# A nanobody against a PqqD family chaperone

A tyrosine on one of the target's strands stood out at this site, with much of the nanobody's CDR3 gathered around it. The target was the lasso peptide biosynthesis PqqD family chaperone of Amycolatopsis anabasis.

Target sequence: MSPHLRPDIATTHTEHGTVLLDGRTGRYYQLNPTGTRILHALESGHTPAQIATQLADLHHLDPDRARRDVDAITTRLHTANLLEDP

Starting nanobody (VHH): QVQLVESGGGLVQAGGSLRLSCAASESISSFIFIGWFRQAPGPEREFVATIRISNGNTYYRNSVKGRFTISRDNAKNTVYLQMNNMKPEDTAVYYCAALGKYVEPGDDNWDYWGQGTQVTVSS

In silico complex, binder last:
């Protein structure tokens, strides 16, 4: 099951990617353009494995590096308590 | 430079109401969020409420949901916090804060802050 942002996380685009504001705490977090793409794919129901494959193909990246990038973003979102429980 | 000026603080009895105003020195359309934080003795400054300027969506800490309402008046460059059914635990200095459209990577501080306005709720 792909993770989703909590409904009380506000998102907005900026020049540098995406700002995620936690509507309960007022803390905000930033994703660069790659992180933004990963978040959008997760919200669209793609699995981390599917996203990693897409990134590796699109950017001619080492598949292991692509998977680490996806896992790092997912872990940041989880650690910051931005994800809805399954 | 951006200035935020709070007003409307004061003394109110428990169960009462108070409305805070935050006047910005420039168009509020230049920000992505404007919101309110508060500081009481002991705990660190805590989030109260914010409004996303582009679409008007509002967000509240859980303890104030249903009692507080944030709103805006674009023509007056002002954001309001209507505080109803106030409780002694709402006693604090309330600060208006704004987050601009350019946010440095890794920065988690809000960009602009007012001087604060005291709110005291007596029992």
């Amino acid at each position: 099951m792909s993770p989703h942002l909590r409904p009380d996380i506000a998102t907005t685009h900026t020049e540098h990617g995406t700002v995620l504001l936690d509507g309960r705490t007022g803390r905000y977090y930033q994703l660069n353009p790659t992180g933004t793409r990963i978040l959008h794919a997760l919200e669209s129901g793609h699995t981390p494995a599917q996203i990693a494959t897409q990134l590796a193909d699109l950017h001619h990246l080492d598949p292991d590096r692509a998977r680490r990038d996806v896992d790092a973003i997912t872990t940041r979102l989880h650690t910051a308590n931005l994800l809805e429980d399954p | 430079q951006v200035q935020l000026v709070e007003s409307g603080g004061g003394l109110v009895q428990a169960g009462g109401s108070l409305r805070l105003s935050c006047a910005a020195s420039e168009s509020i359309s230049s920000f992505i969020f404007i919101g309110w934080f508060r500081q009481a003795p002991g705990p660190e400054r805590e989030f109260v409420a914010t409004i996303r300027i582009s679409n008007g969506n509002t967000y509240y800490r859980n303890s104030v949901k249903g009692r507080f309402t944030i709103s805006r008046d674009n023509a007056k460059n002002t954001v309001y916090l209507q505080m109803n059914n106030m409780k002694p635990e709402d006693t604090a200095v309330y600060y208006c804060a704004a987050l601009g459209k350019y946010v440095e990577p890794g920065d988690d501080n809000w960009d602009y802050w007012g001087q604060g306005t005291q709110v005291t709720v007596s029992s």

Numbering runs sequentially along each chain, without an antibody scheme. All structures and binding changes here were predicted by computation, not observed in experiments. Each mutant was built on and compared with the best design so far, called the template.

## The CDR3 loop and the CDR2 flank

The first mutant changed Tyr59 to Asn, Asp107 to Val and Trp110 to Leu. Tyr59, in CDR2, had rested on target Asp8, Ala10 and Gly23. In CDR3, the Asp107 backbone had hydrogen-bonded to target Tyr28, while Trp110 had covered target Leu21 and Tyr28 and bonded to the Gly26 backbone. Predicted binding was far weaker, and no reliable complex emerged. Losing both aromatic rings may have removed too much packing surface.

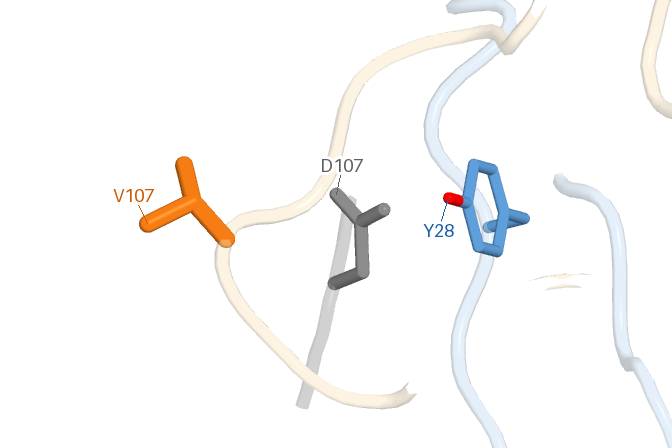
Asp107 to Val beside target Tyr28, overlaid on the template's pose, with the old side chain gray, the new one orange and target residues blue. In every panel, a dashed line is a polar contact in that particular model; the text goes by what most predictions agree on, which may be fewer bonds.

Tyr59 to Asp came with Pro105 to Lys and Asp107 to Gly. Besides the Tyr59 packing and the Asp107 backbone bond, this involved a CDR3 proline that had grazed target Gln30. The mutant ranked far worse and could not be placed with confidence. Aspartate might have been repelled by target Asp8, and both CDR3 substitutions could have loosened the loop.

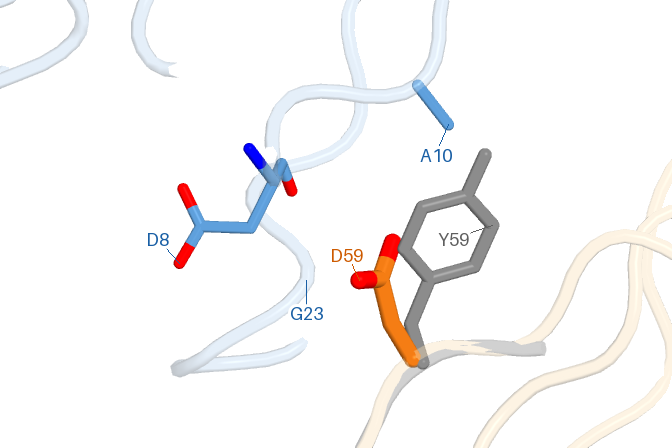
Tyr59 to Asp on the template's pose, with target Asp8, Ala10 and Gly23.

## The strand face around target Leu21 and Tyr28

Phe33 to Trp was paired with Tyr102 to Ser. Phe33, in CDR1, had lain against target Ala10 and Leu21, and Tyr102, in CDR3, against target His16. A large predicted loss followed, with no dependable pose. The bigger indole may not have fitted the hydrophobic patch, though its effect was not isolated.

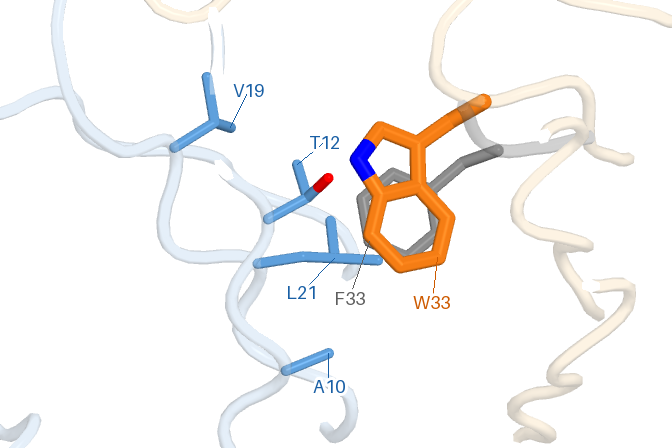
Phe33 to Trp among target Ala10, Thr12, Val19 and Leu21.

Within CDR3, Leu99 to Phe, Lys101 to Asp and Asn109 to Gln were tried together. Target Tyr28 had met the Leu99 side chain and the Asn109 backbone, while Lys101 had brushed target Thr14. This mutant was predicted to bind far worse. Its contacts were unresolved, but a rigid ring at position 99 could have crowded the target tyrosine.

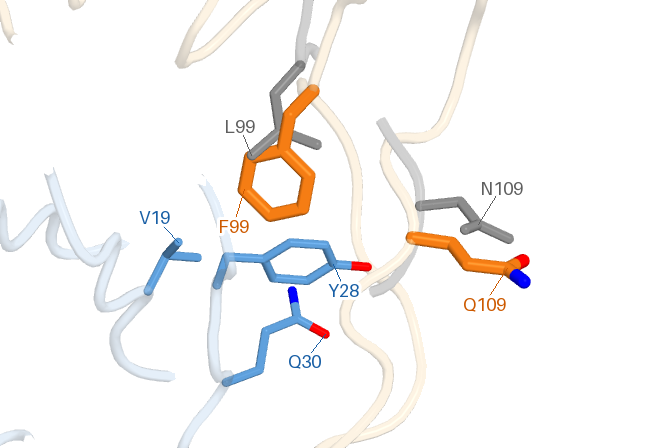
Leu99 to Phe and Asn109 to Gln near target Val19, Tyr28 and Gln30.

Thr50 to Gly and Tyr59 to Lys altered CDR2, where the threonine had just reached target Leu21 and the tyrosine had spanned target Asp8, Ala10 and Gly23. The pair was predicted to diminish binding sharply, leaving the pose uncertain. Any attraction between lysine and target Asp8 apparently could not offset what was removed.

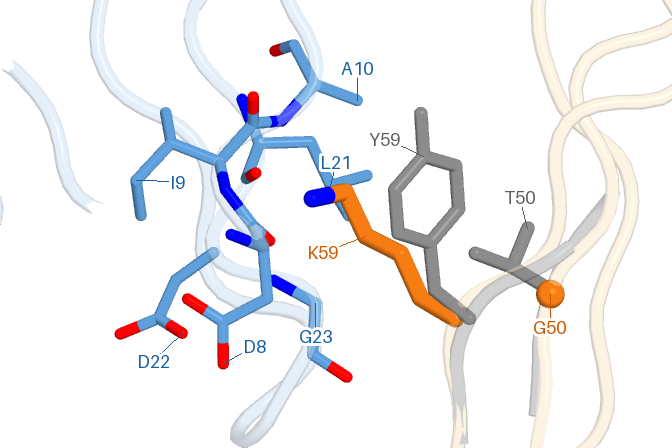
Tyr59 to Lys and Thr50 to Gly on the template's pose, near target Asp8, Ala10, Leu21 and Gly23.

Another mutant combined Arg52 to Ser, Val103 to Asn and Trp110 to Thr. Arg52, in CDR2, had bonded to the backbone of target Thr11. Val103 had packed against target Val19, Tyr28 and Gln30, and Trp110 against target Leu21 and Tyr28. It ranked far worse, without a credible complex. Small polar side chains were probably poor cover for this largely hydrophobic face.

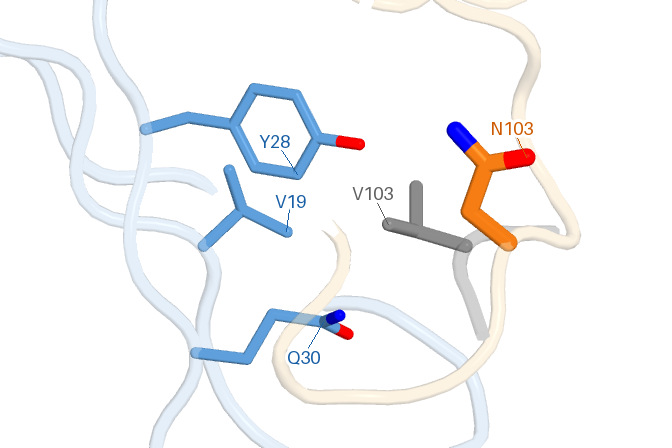
Val103 to Asn on the template's pose, facing target Val19, Tyr28 and Gln30.

Phe33 to Arg, Val103 to Pro and Gly106 to Asn replaced the ring on target Ala10 and Leu21, the valine beside target Tyr28, and a glycine skimming target Gln30. Predicted binding was much weaker. No trustworthy structure resulted, but burying a charge at position 33 was a plausible cost.

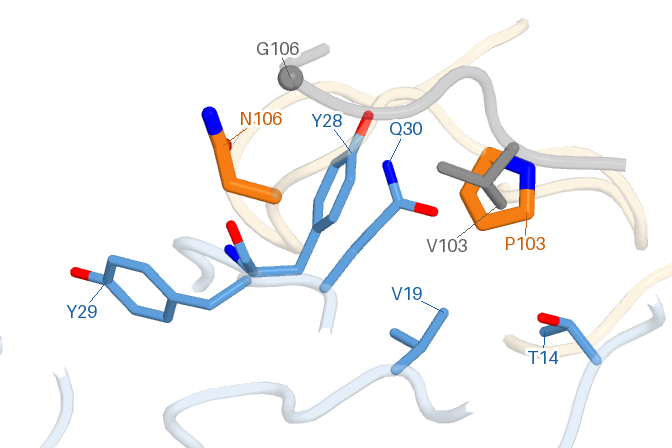
Val103 to Pro and Gly106 to Asn on the template's pose, near target Val19, Tyr28 and Gln30.

## The margins at target Thr11 and Gln30

Arg52 to Tyr and Asp107 to Pro changed residues that had hydrogen-bonded to target Thr11 and Tyr28, respectively. The predicted loss was large, and the pose was undetermined. Proline lacks an amide hydrogen and restricts the backbone, so it may have disrupted pairing with the target strand. The tyrosine may also have fitted poorly.

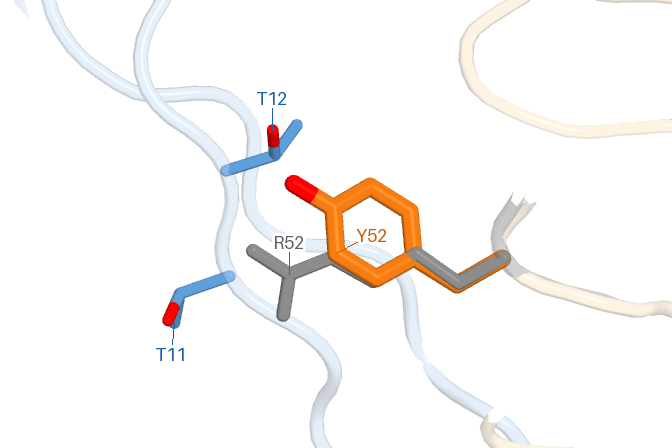
Arg52 to Tyr on the template's pose, beside target Thr11 and Thr12.

Thr50 to Ser and Pro105 to Asp involved residues in only glancing contact with target Leu21 and Gln30, respectively. The mutant ranked far worse and had no reliable placement. Those light contacts did not explain the result, although the proline might have helped shape CDR3.

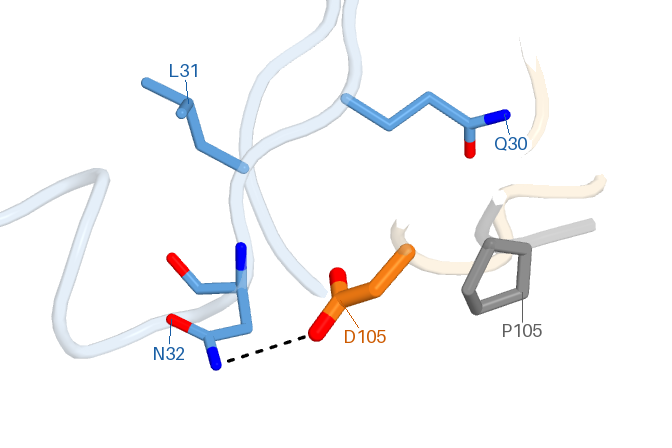
Pro105 to Asp near target Gln30, Leu31 and Asn32.

## The aromatic contacts over target Ala10 and Leu21

Phe33 to Leu, Tyr59 to Arg and Gly106 to Val were introduced together. Both rings had leaned on target Ala10, and the glycine had lain near target Gln30. The mutant was predicted to bind much worse. Its interface could not be defined, but leucine and arginine may have been poor replacements for flat aromatic surfaces.

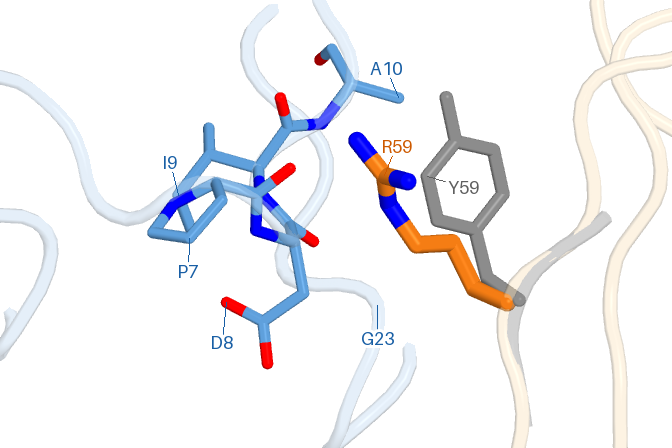
Tyr59 to Arg on the template's pose, with target Pro7, Asp8, Ile9, Ala10 and Gly23.

Val103 to Ala and Trp110 to Met changed side chains that had shared target Tyr28, with the tryptophan also reaching target Leu21 and Gly26. Predicted binding fell steeply, and no pose was convincing. Alanine offered less surface, and methionine could not donate the indole's hydrogen bond, so either could have contributed.

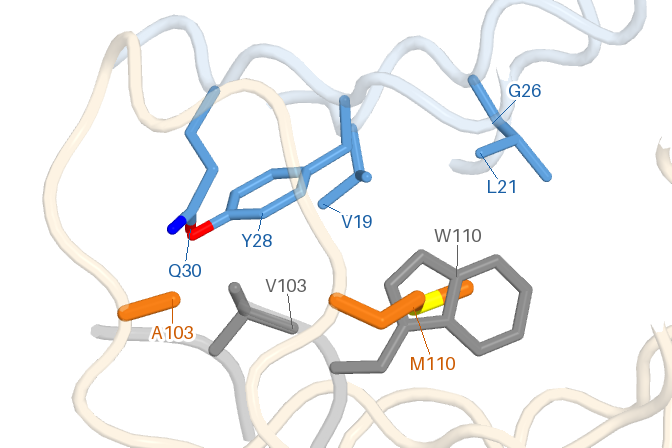
Trp110 to Met and Val103 to Ala with target Val19, Leu21, Gly26, Tyr28 and Gln30.

Phe33 to Tyr was combined with Glu104 to His and Asp107 to Val. Phe33 had covered target Ala10 and Leu21, while the backbones of Glu104 and Asp107 had bonded to target Gln30 and Tyr28, respectively. This mutant ranked worse.

Tyr33 stayed on target Leu21 but left Ala10, and both it and Arg52 gained hydrogen bonds to target Thr12. Val107 kept its backbone bond, whereas His104 did not. Tyr59 also lost target Gly23, and Trp110 lost target Leu21. The new polar contacts seemingly did not repay the losses across the interface.

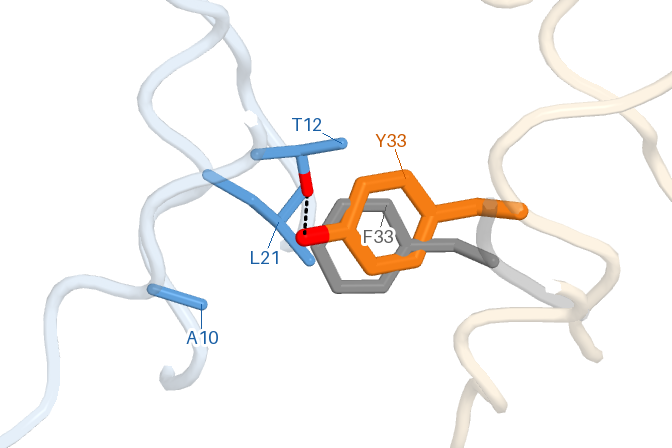
Phe33 to Tyr with target Ala10, Thr12 and Leu21.

Tyr59 to Asp returned alongside Tyr102 to Gly and Asp108 to Asn. Tyr59 had occupied the patch around target Ala10, Tyr102 had met target His16, and Asp108 had lightly contacted target Tyr28. The result was a large predicted loss with no secure pose. As before, exchanging a ring for an acid near target Asp8 was a possible cause.

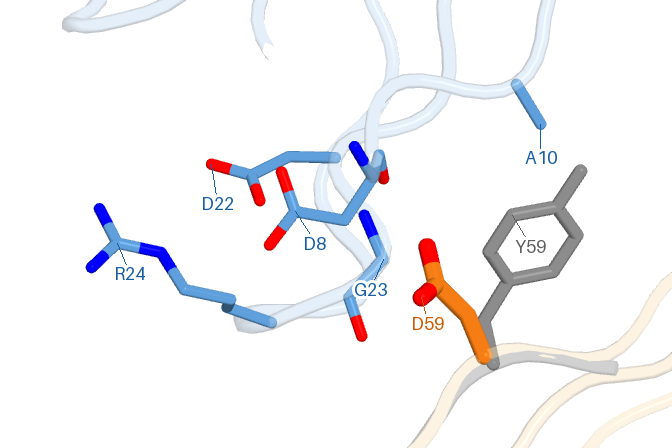
Tyr59 to Asp on the template's pose, near target Asp8, Ala10, Asp22, Gly23 and Arg24.

## Target Tyr28 and the stretch from Thr11 to His16

Arg52 to Tyr, Leu99 to Met and Pro105 to Val affected, in turn, the bond to target Thr11, packing against target Tyr28 and a faint contact with target Gln30. Predicted binding was far weaker, and the new contacts were unclear. A stiff ring at position 52 may have been unable to reproduce the arginine's bond, but the CDR3 substitutions could equally have mattered.

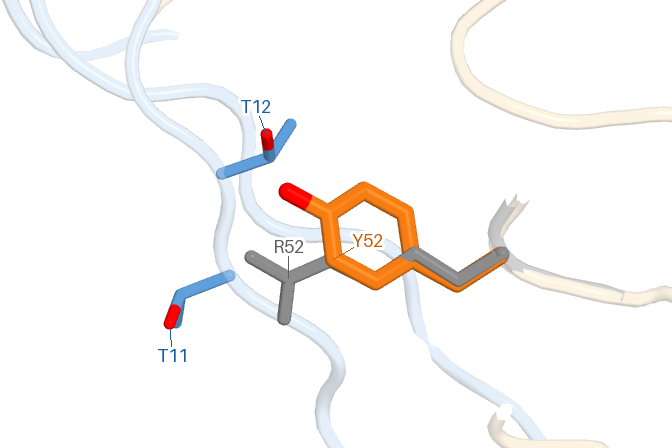
Arg52 to Tyr overlaid on the template's pose at target Thr11 and Thr12.

Val103 to Pro, Asp107 to Ser and Trp110 to Tyr all lay in CDR3. Each old residue had contacted target Tyr28, with Val103 also on target Val19 and Gln30, and Trp110 on target Leu21 and Gly26. The mutant was predicted to bind far better and became the template.

Tyr110 gave up target Leu21 but kept the Tyr28 packing and the bond to the Gly26 backbone. Pro103 packed only against target Gln30, the Ser107 backbone bonded to target Gln30 as well as Tyr28, and Tyr102 gained contact with target Glu15. Tyrosine, like tryptophan, offered a ring and a hydrogen-bond donor, and the loop may have settled more closely along the strand. No single substitution could be credited.

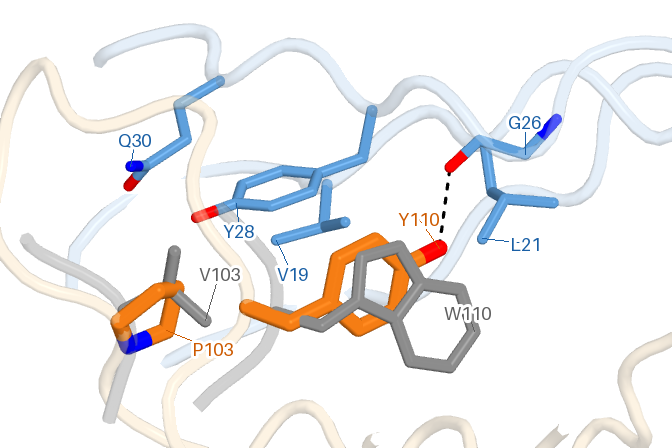
Val103 to Pro and Trp110 to Tyr with target Val19, Leu21, Gly26, Tyr28 and Gln30.

On this template, Ile32 to Leu was paired with Tyr102 to Asp. Ile32, in CDR1, had sat against target Thr12 and Val19, and Tyr102 against target Glu15. The pair was predicted to boost binding and was carried forward. Leu32 kept the same partners, while Asp102 bonded to the backbone of target Glu15, close to that residue's own negative charge. The bond or a better leucine fit may have outweighed the repulsion.

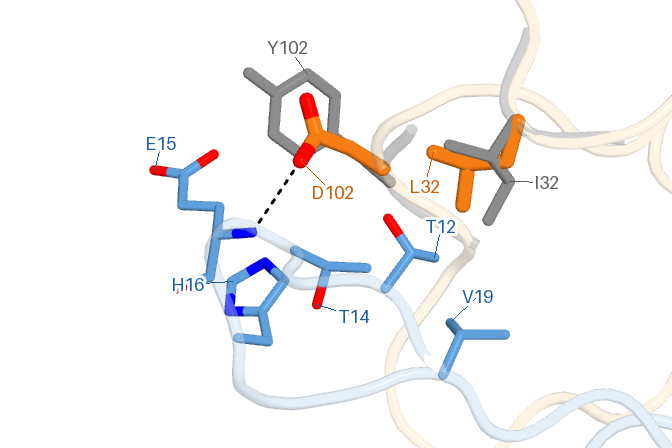
Ile32 to Leu and Tyr102 to Asp with target Thr12, Thr14, Glu15, His16 and Val19.

Next came Arg52 to Asn, Pro103 to Leu and Ser107 to Asp. Arg52 had bonded to target Thr11, Pro103 had touched target Gln30, and Ser107 had supplemented its backbone bonds with a side-chain bond to target Tyr28. Predicted binding was stronger, making this the new template.

Asn52 preserved the bond to target Thr11, Asp107 kept the backbone bonds, and Leu103 reached both target Tyr28 and Gln30. Leu32 shifted from target Val19 to Thr14, Phe33 added target Thr12, and Thr50 closed onto target Leu21. Asp102 lost both its bond and its charge conflict with target Glu15. Fuller packing and less repulsion were likely contributors.

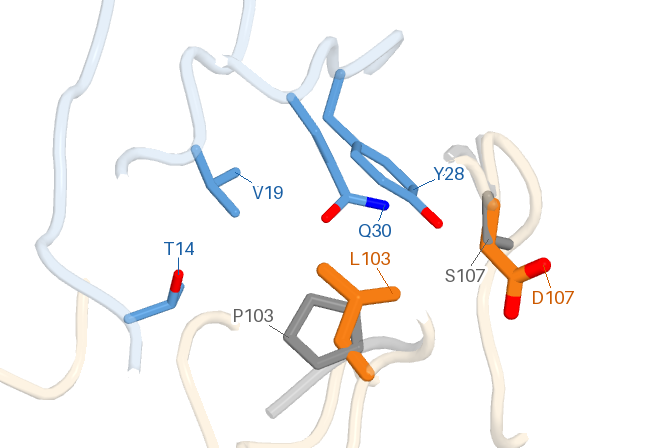
Pro103 to Leu and Ser107 to Asp with target Thr14, Val19, Tyr28 and Gln30.

Leu32 to Asn was then joined by Asp108 to Leu. Leu32 had rested on target Thr12 and Thr14, and the Asp108 backbone had bonded to target Tyr28. The mutant ranked far worse, with no dependable complex. A polar amide may have suited the packing at position 32 poorly, or the new leucine may have disturbed CDR3.

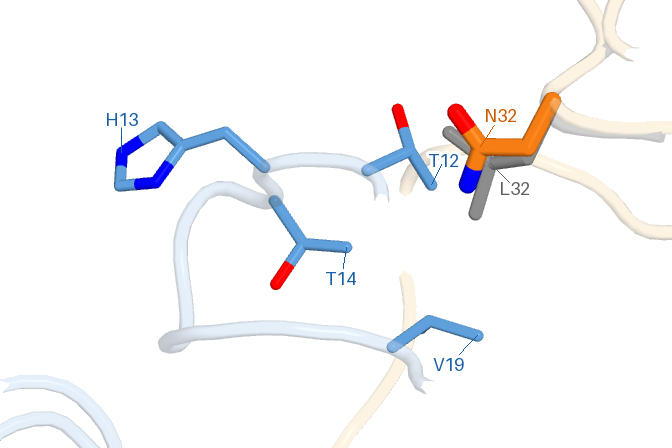
Leu32 to Asn on the template's pose, with target Thr12, His13, Thr14 and Val19.

## The whole interface

The best design carried Ile32 to Leu, Arg52 to Asn, Tyr102 to Asp, Val103 to Leu and Trp110 to Tyr, with position 107 back at its original aspartate. It was predicted to bind far better than the starting nanobody, through a confidently modelled interface.

Final sequence: QVQLVESGGGLVQAGGSLRLSCAASESISSFLFIGWFRQAPGPEREFVATINISNGNTYYRNSVKGRFTISRDNAKNTVYLQMNNMKPEDTAVYYCAALGKDLEPGDDNYDYWGQGTQVTVSS

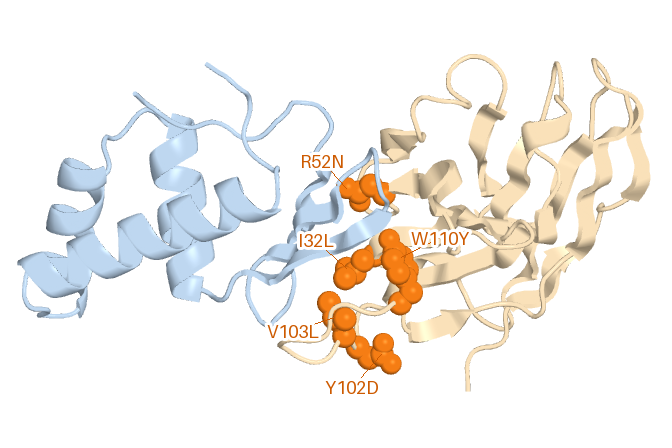
The final complex, with the target pale blue, the nanobody pale orange and side chains that differ from the start as orange spheres.

The predictions favored a CDR3 whose backbone, at positions 104 and 107 to 109, hydrogen-bonded to target Tyr28 and Gln30. Around that target tyrosine they favored nonpolar side chains at binder positions 99 and 103, both leucine in the best design, and at 110 an aromatic residue able to donate a hydrogen bond to target Gly26.

Elsewhere, the preferred binder had an aliphatic residue at 32, a donor such as asparagine or arginine at 52 for the target Thr11 backbone, and Phe33 and Tyr59 over the patch around target Ala10. Framework Phe47 covered target Arg24 to Gly26 but was never varied.

Every mutant that replaced Phe33, Thr50, Tyr59, Leu99 or Pro105, or removed the ring at 110, ranked worse. Because substitutions always came in groups, these were changes the predictions discouraged, with their individual costs unknown.